Substitutions in a nanobody directed at a virulence factor domain-containing protein

The target was a virulence factor domain-containing protein from Actinomycetota.

Target sequence, possibly a single domain: MPRGSNEVIVIMWRDIPAQVNAQMGRERKQVQLNEKFQRAIDRAKRKAHIYTAEEDIAQWRRVSSPLVGDMAEAAQREADRLDNEYSRERLGKLAFAGGFEADINDDEFTNQELLDLEELEEN

Starting nanobody (the binder), numbered sequentially: QWQLVESGGGLVQAGGSLRLSCTASGFIDEDTTMGWYRQTAGNEREWVAFILFDVLTKYADSVKGRFTISRDNAKNTVYLQMNSLKPEDTAVYYCAAAEAGDEDFSWGQGTPVTVSS

The two are predicted to dock like this:
Amino acid sequence: MPRGSNEVIVIMWRDIPAQVNAQMGRERKQVQLNEKFQRAIDRAKRKAHIYTAEEDIAQWRRVSSPLVGDMAEAAQREADRLDNEYSRERLGKLAFAGGFEADINDDEFTNQELLDLEELEEN
Amino acid sequence: QWQLVESGGGLVQAGGSLRLSCTASGFIDEDTTMGWYRQTAGNEREWVAFILFDVLTKYADSVKGRFTISRDNAKNTVYLQMNSLKPEDTAVYYCAAAEAGDEDFSWGQGTPVTVSS
């Protein structure tokens, strides 16, 4: 892509968003995501038995897209989009599946498990 | 296959600060993970912090709020700013590097830090 490509970068742990950054040249702007995302990641790590830093490091990836408009505004728009796309229920299902969307099995959820997913909000 | 050289260790009183540096020889980019571990006598190396993609920082619970990892790609250098040091932070600190998705780290020789009470 052209020199000085500007990007919005989503950092993922498996299929769970963790962090949003905008990059313009050497400037960077980070936008904080709702705490529900980190809570889901922490639970997914325990479910997947990811205990060492070495195992954890292998799970991170970045997803980039073109930056449109102001850097801070673009990063905030992406954070808002992610917040809306990933409900607490969705994050609970991801966490229970160990962080991979493909491993979600809706037949495994019961009323108690749905209550447990809703309790992520209260922590 | 980086050569990693740590510096900045030493003796400091509790409550003090130190800044560790680690300079890498060889190519590094935003997909090169850099981090810090520490080791006390009789124990295995313990993860302290890492930085990925130049923008993601993570810390062990025992150092959150006191230690800050940062990186200067122009100098191929990663730093660990250690504030509010405690005697429990006494250890040999090792710099580590790996490519994203790789579990095999390259290691530095270590720099000893002693925090006296």
């Amino acid at each position: 892509m052209p020199r000085g490509s500007n990007e919005v970068i989503v950092i993922m742990w498996r299929d769970i968003p963790a962090q949003v950054n905008a990059q313009m040249g050497r400037e960077r702007k980070q936008v904080q995501l709702n705490e529900k995302f980190q809570r889901a990641i922490d639970r997914a790590k325990r479910k997947a038995h990811i205990y060492t830093a070495e195992e954890d490091i292998a799970q991170w990836r970045r997803v980039s897209s073109p930056l449109v408009g102001d850097m801070a505004e673009a990063a905030q728009r992406e954070a808002d989009r992610l917040d809306n796309e990933y409900s607490r229920e969705r994050l609970g299902k991801l966490a229970f599946a160990g962080g991979f969307e493909a491993d979600i099995n809706d037949d495994e959820f019961t009323n108690q498990e749905l209550l447990d997913l809703e309790e992520l909000e209260e922590n | 296959q980086w050569q990693l050289v740590e510096s900045g260790g030493g003796l400091v009183q509790a409550g003090g600060s130190l800044r560790l540096s680690c300079t890498a020889s060889g190519f590094i980019d935003e997909d090169t993970t850099m981090g810090w571990y520490r080791q006390t006598a009789g124990n295995e190396r313990e993860w302290v912090a890492f930085i990925l993609f130049d923008v993601l920082t993570k810390y062990a619970d025992s150092v959150k709020g006191r230690f800050t990892i940062s990186r200067d790609n122009a100098k191929n250098t990663v730093y660990l700013q250690m504030n509010s040091l405690k005697p429990e932070d006494t250890a040999v600190y090792y710099c580590a590097a790996a490519e994203a998705g790789d579990e095999d780290f390259s290691w530095g020789q270590g720099t000893p830090v002693t925090v006296s009470s």

All structures and changes in binding described here were predicted by computation, and none was measured.

1. The first trial made Leu56→Phe in the binder's CDR2, where leucine rested against target Trp60. Predicted binding was stronger, and the variant became the current lead. Phenylalanine kept that contact and also reached target Ile11 and Gln19, while binder Phe50 replaced Leu52 against target Trp60. The ring probably covered this patch of the target's strands more fully.

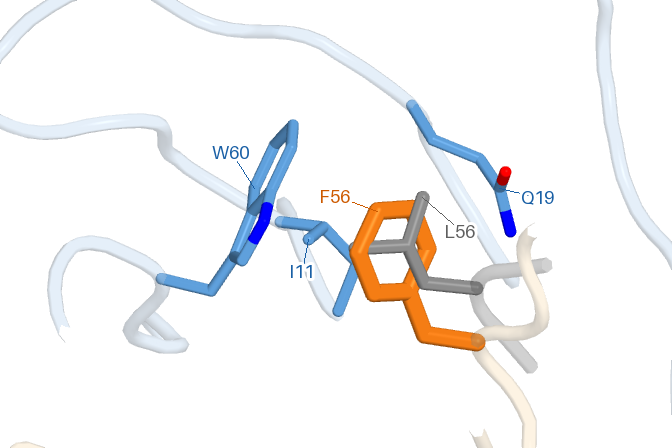
Leu56→Phe, with the old side chain in gray, the new one in orange, and target Ile11, Gln19 and Trp60 in blue. Here and below, any dashes link polar atoms that lie close in one sampled model; the description keeps to bonds found in a majority of the models.

2. Glu30→Met/Gly101→Asp changed a CDR1 glutamate that formed a salt bridge with target Arg62 and a CDR3 glycine that grazed target Ala58. The pair underperformed the current lead in silico. Methionine still lay against Arg62 but could not pair with its charge, and aspartate only brushed Ala58. The lost salt bridge was a plausible cause, although the two substitutions were not separated.

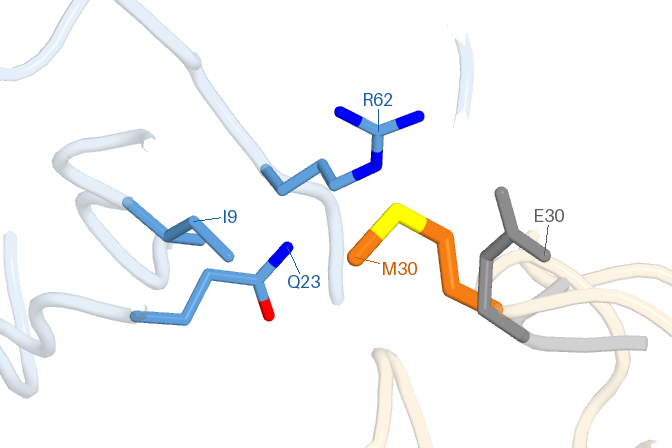
Glu30→Met with target Ile9, Gln23 and Arg62.

3. Gly101→Asn altered only the CDR3 glycine near target Ala58. The modelled interface deteriorated, and glycine was kept. Asparagine made glancing contact with target Ala58 and Trp60, while target Arg3 gained a salt bridge to binder Asp54 but came near the like-charged binder Arg71. The side chain may have cost the loop flexibility while adding little.

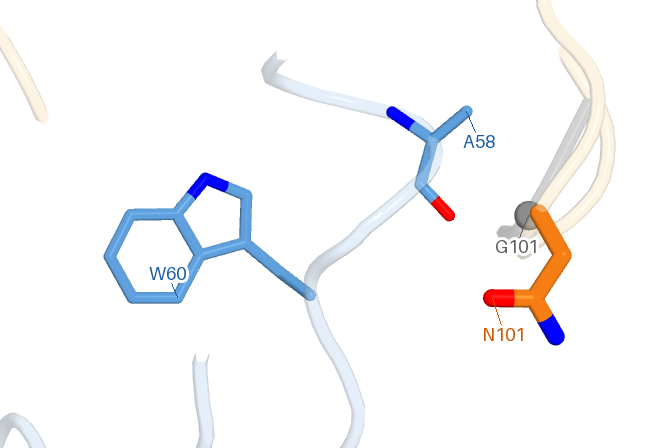
Gly101→Asn with target Ala58 and Trp60.

4. Phe56→His replaced the CDR2 ring lying against target Ile11, Gln19 and Trp60. Predicted binding was much weaker than for the current lead. Histidine still met Ile11 and Trp60 and formed a hydrogen bond with Gln19, but binder Phe50 left target Trp60. The hydrogen bond apparently did not compensate for placing a smaller, more polar ring on a largely nonpolar patch.

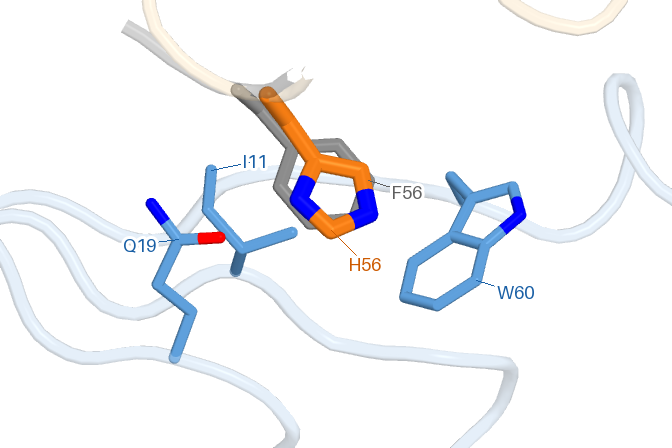
Phe56→His with target Ile11, Gln19 and Trp60.

5. Val55→Tyr enlarged a CDR2 residue that touched target Asn21 and Arg28. The variant outperformed the current lead in silico and took its place. Tyrosine kept both contacts and extended to target Ile11, suggesting that a broad ring spanned these strands better than valine. Elsewhere, binder Tyr37 traded its hydrogen bond to target Glu54 for contact with target Ala53, and binder Phe53 left target Trp60.

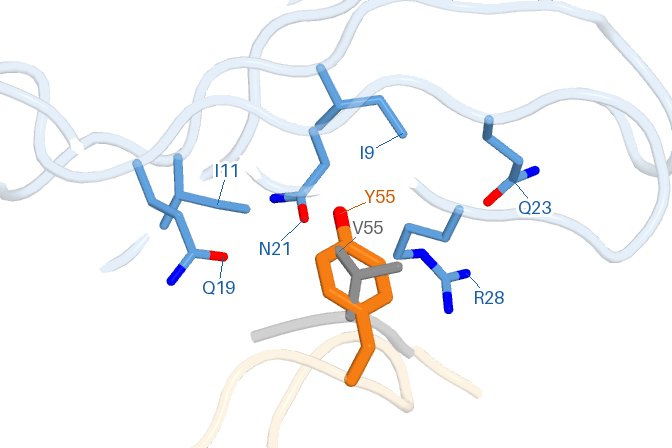
Val55→Tyr with target Ile9, Ile11, Gln19, Asn21, Gln23 and Arg28.

6. Phe56→Trp put a larger ring where phenylalanine met target Ile11, Gln19 and Trp60. The modelled interface deteriorated sharply. Tryptophan reached the same residues, so its own contacts did not explain the loss. Binder Phe50 moved from target Trp60 to Ala53, and binder Tyr37 from target Ala53 to Glu54, suggesting that the added bulk disturbed the surrounding fit.

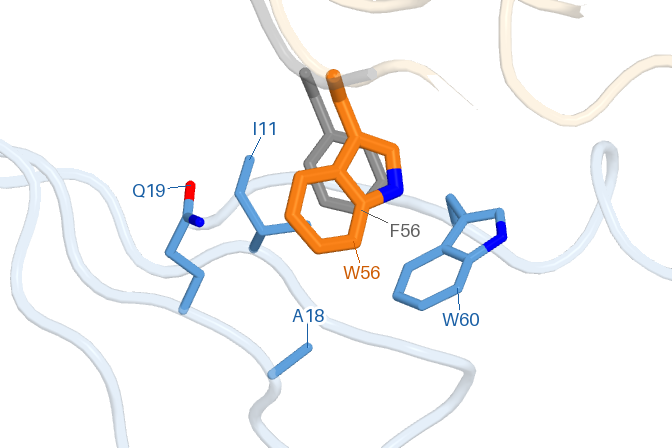
Phe56→Trp with target Ile11, Ala18, Gln19 and Trp60.

7. Phe56→Leu restored the starting residue, now beside binder Tyr55, in place of the ring contacting target Ile11, Gln19 and Trp60. This variant underperformed the current lead by a wide margin in silico. Leucine reached only Trp60, and binder Phe50 again lost that residue. The result mirrored trial 1 and supported the inference that the patch called for phenylalanine's flat face and reach.

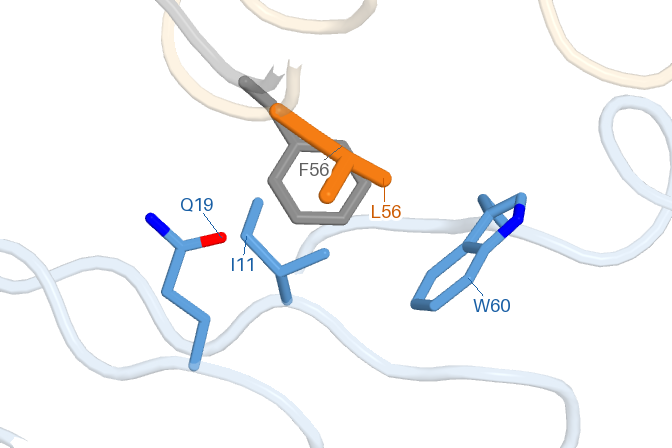
Phe56→Leu with target Ile11, Gln19 and Trp60.

8. Phe56→Met/Lys58→Asn changed two CDR2 residues that leaned on target Trp60, the former also meeting target Ile11 and Gln19. Predicted binding became far weaker. Methionine retained Ile11 and Trp60 but not Gln19, and asparagine merely skimmed target Asp56. Binder Phe50 also left target Trp60, and binder Tyr55 left target Ile11. Loss of the ring probably contributed, but the effect could not be assigned to either substitution.

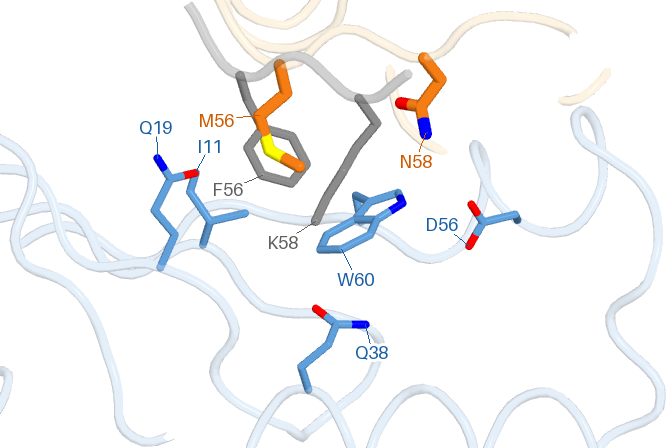
Phe56→Met/Lys58→Asn with target Ile11, Gln19, Gln38, Asp56 and Trp60.

9. Lys58→Tyr replaced the CDR2 lysine that lay along target Trp60. The modelled interface deteriorated markedly, and lysine was retained. Tyrosine left Trp60, met target Ile57 and formed hydrogen bonds with target Lys45 and Asp56. A bulky, rigid ring may have fitted poorly here despite these new interactions, although the contacts gave no clear explanation.

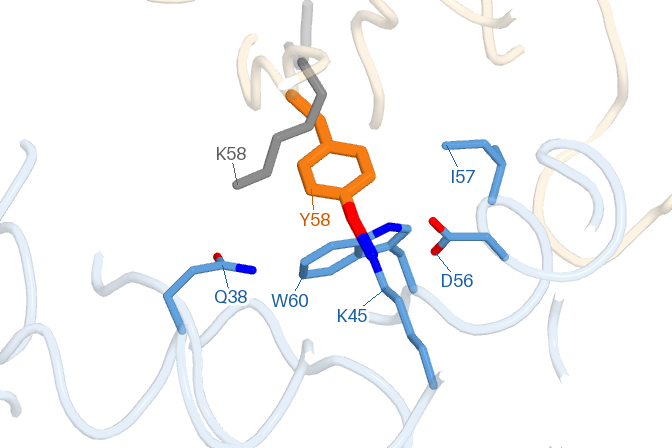
Lys58→Tyr with target Gln38, Lys45, Asp56, Ile57 and Trp60.

10. Glu103→Ala shortened a CDR3 glutamate that sat against the like-charged Glu55 in a target helix. Predicted binding was weaker than for the current lead. Alanine touched target Glu54 instead, and binder Tyr37 lost contact with target Ala53. Any relief of charge repulsion seemed to be outweighed by the loss of the longer side chain's fit against the helix.

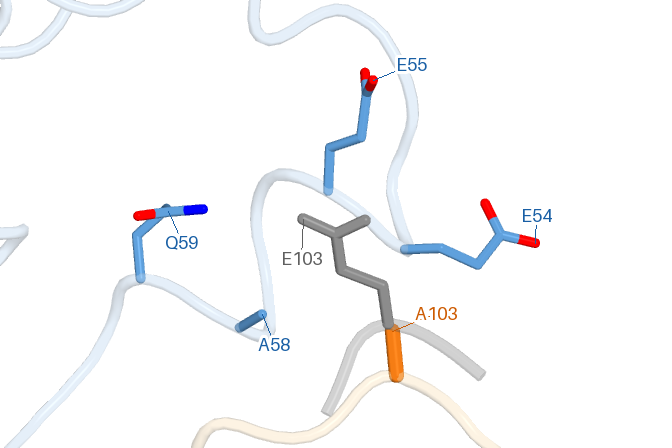
Glu103→Ala with target Glu54, Glu55, Ala58 and Gln59.

11. Tyr55→Trp/Lys58→Leu changed the CDR2 tyrosine spanning target Ile11, Asn21 and Arg28, together with the lysine beside target Trp60. The modelled interface improved, and both substitutions entered the current lead. Tryptophan kept tyrosine's partners and added target Ile9, while leucine preserved the Trp60 contact without a charge. Binder Tyr37 regained its hydrogen bond to target Glu54, and binder Leu52 replaced Phe50 against target Trp60. Wider nonpolar coverage was the likely benefit, though neither substitution was tested alone.

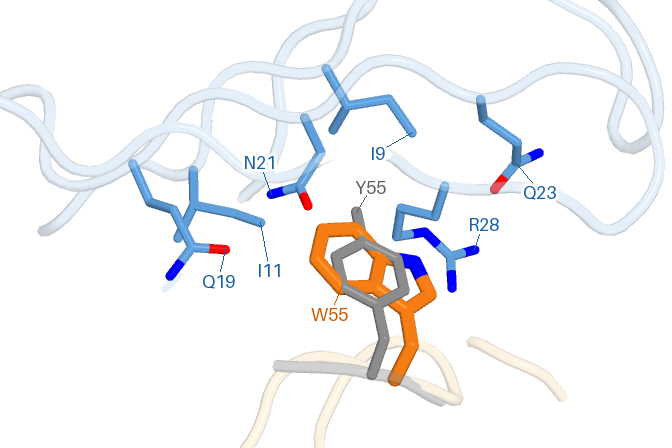
Tyr55→Trp with target Ile9, Ile11, Gln19, Asn21, Gln23 and Arg28.

12. Glu103→His removed the negative charge from the CDR3 residue that now touched both target Glu54 and Glu55. In silico, the variant underperformed the current lead. Histidine settled against target Ala58 rather than the glutamates, and binder Tyr37 again parted from target Ala53. As with alanine, the fit along the helix appeared to matter more than the repulsion removed.

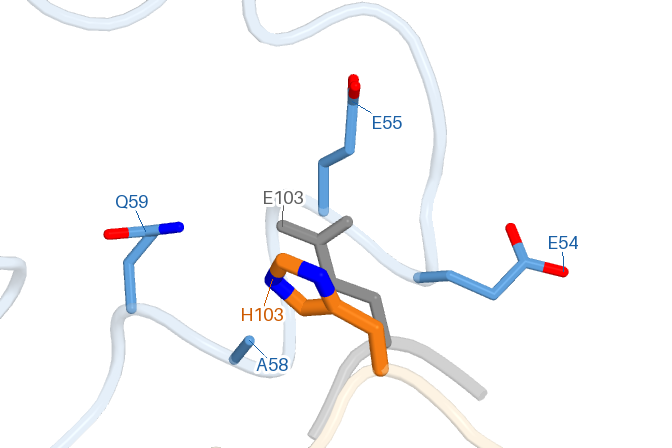
Glu103→His with target Glu54, Glu55, Ala58 and Gln59.

13. Glu103→Arg reversed the charge of the same binder residue beside target Glu54 and Glu55. Weaker predicted binding followed, so glutamate stayed. Arginine touched Glu55 without forming a salt bridge and did not reach Glu54, and binder Tyr37 once more lost target Ala53. An opposite charge was presumably of little use without the geometry to pair it.

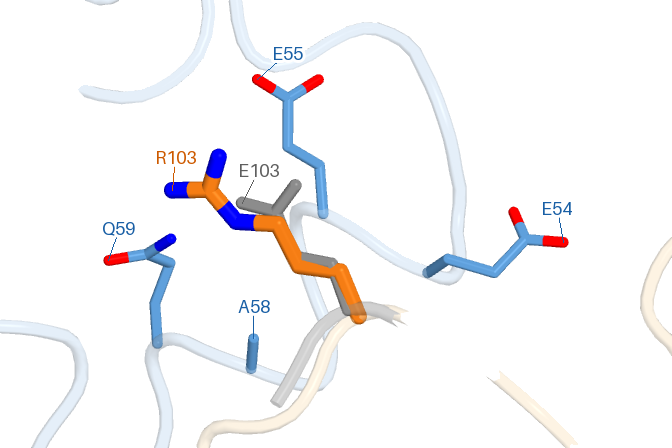
Glu103→Arg with target Glu54, Glu55, Ala58 and Gln59.

14. Leu52→His replaced a CDR2 leucine nestled against target Ile57 and Trp60. The modelled interface deteriorated severely relative to the current lead. Histidine kept both neighbours, although binder Glu103 lost target Glu54. With the local partners unchanged, the likely cost was burying polar ring nitrogens against hydrophobic side chains.

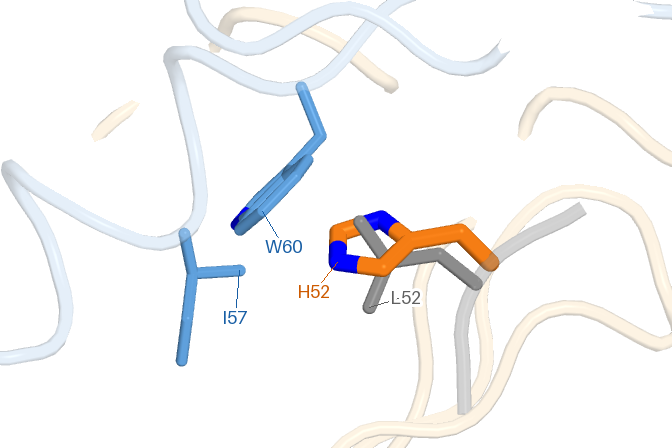
Leu52→His with target Ile57 and Trp60.

15. Leu58→Val trimmed the CDR2 side chain adjoining target Trp60. Predicted binding was essentially unchanged, and the current lead kept leucine. Valine made only marginal contact with target Ile57 and Trp60, and binder Glu30 lost its contact and salt bridge with target Arg3. Neither that bridge nor close packing at binder position 58 therefore appeared essential.

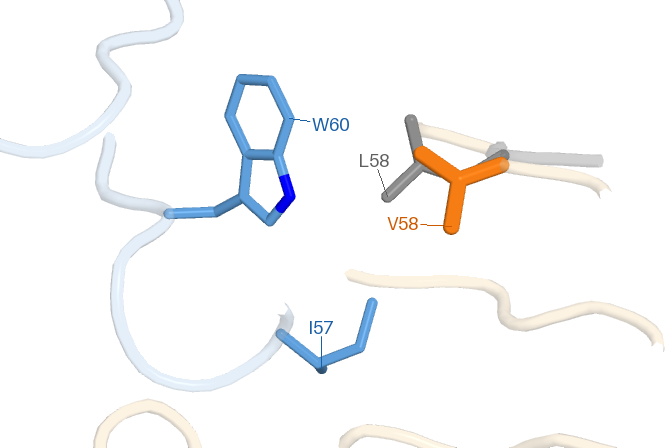
Leu58→Val with target Ile57 and Trp60.

16. Leu52→Asp/Glu103→Ser changed the CDR2 leucine against target Ile57 and Trp60 and the CDR3 glutamate against target Glu54 and Glu55. The variant greatly underperformed the current lead in silico. It could not be placed reliably on the target, so no new contacts could be assigned. A charge at the hydrophobic site was a plausible cause, but the other replacements of binder Glu103 had also been unfavorable, and both substitutions may have contributed.

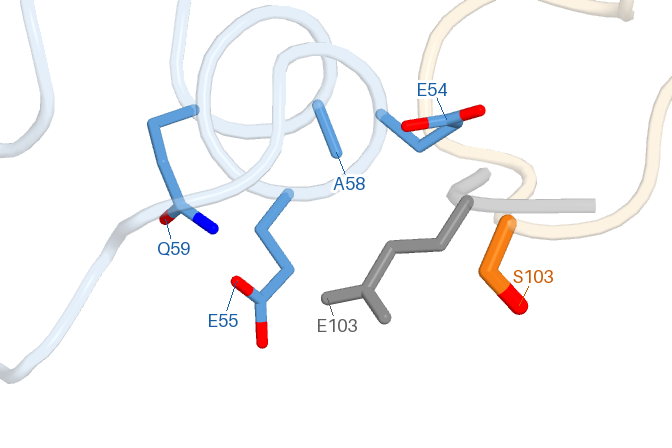
Glu103→Ser with target Glu54, Glu55, Ala58 and Gln59, with the variant overlaid on the earlier design's pose.

17. Trp55→Arg replaced the CDR2 ring covering target Ile9, Ile11, Asn21 and Arg28. Predicted binding was far weaker, and tryptophan was kept. The binder shifted on the target, leaving arginine in only faint contact with target Ala18, Gln19, Gln30 and Gln32, and binder Asp54 lost its salt bridge to target Arg3. Arginine probably covered the isoleucines poorly and may have been repelled by target Arg28.

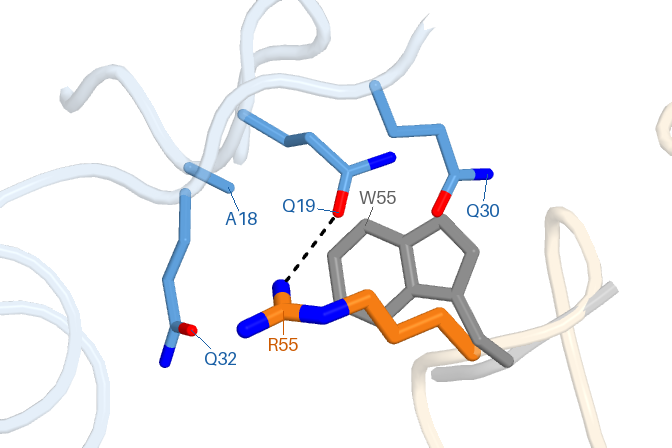
Trp55→Arg with target Ala18, Gln19, Gln30 and Gln32, with the previous binder overlaid on the new pose.

The best design overall came from trial 11 and carried Val55→Trp/Leu56→Phe/Lys58→Leu. It far outperformed the starting nanobody in silico, and its interface was predicted with confidence.

Final sequence: QWQLVESGGGLVQAGGSLRLSCTASGFIDEDTTMGWYRQTAGNEREWVAFILFDWFTLYADSVKGRFTISRDNAKNTVYLQMNSLKPEDTAVYYCAAAEAGDEDFSWGQGTPVTVSS

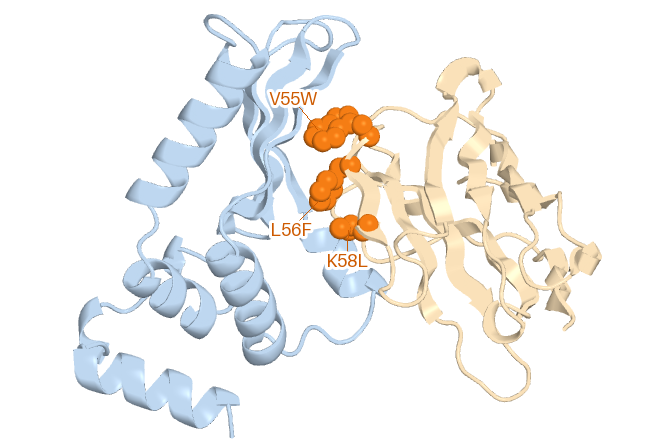
The final complex, with the target in pale blue, the binder in pale orange and the side chains that differ from the start as orange spheres.

The predictions favored a hydrophobic CDR2 laid across the target's strands around Ile11 and Trp60. Binder position 55 was best served by a large aromatic ring reaching toward target Ile9 and Ile11, and fared poorly with arginine. Binder position 56 favored phenylalanine specifically, over aliphatic, larger or more polar alternatives. Leucine was preferred to histidine at binder position 52, against target Ile57 and Trp60. Binder position 58 accepted leucine or valine, but not tyrosine.

Around this core, the favored binder kept Glu30 and Asp31 paired with target Arg62, Asp54 paired with target Arg3, glycine at position 101, and Glu103 against target Glu54 and Glu55 despite their shared charge. Binder Phe53 lay against target Ile11 and Trp60 to Arg62, while binder Tyr37, Trp47, Phe50 and Phe105 lined the target helix at Ala53, Glu54 and Ile57, although none of these aromatic residues was varied. The predictions argued against putting polar or charged side chains into the hydrophobic core, trading nonpolar contact for hydrogen bonds, or choosing the residue at binder position 103 by charge alone.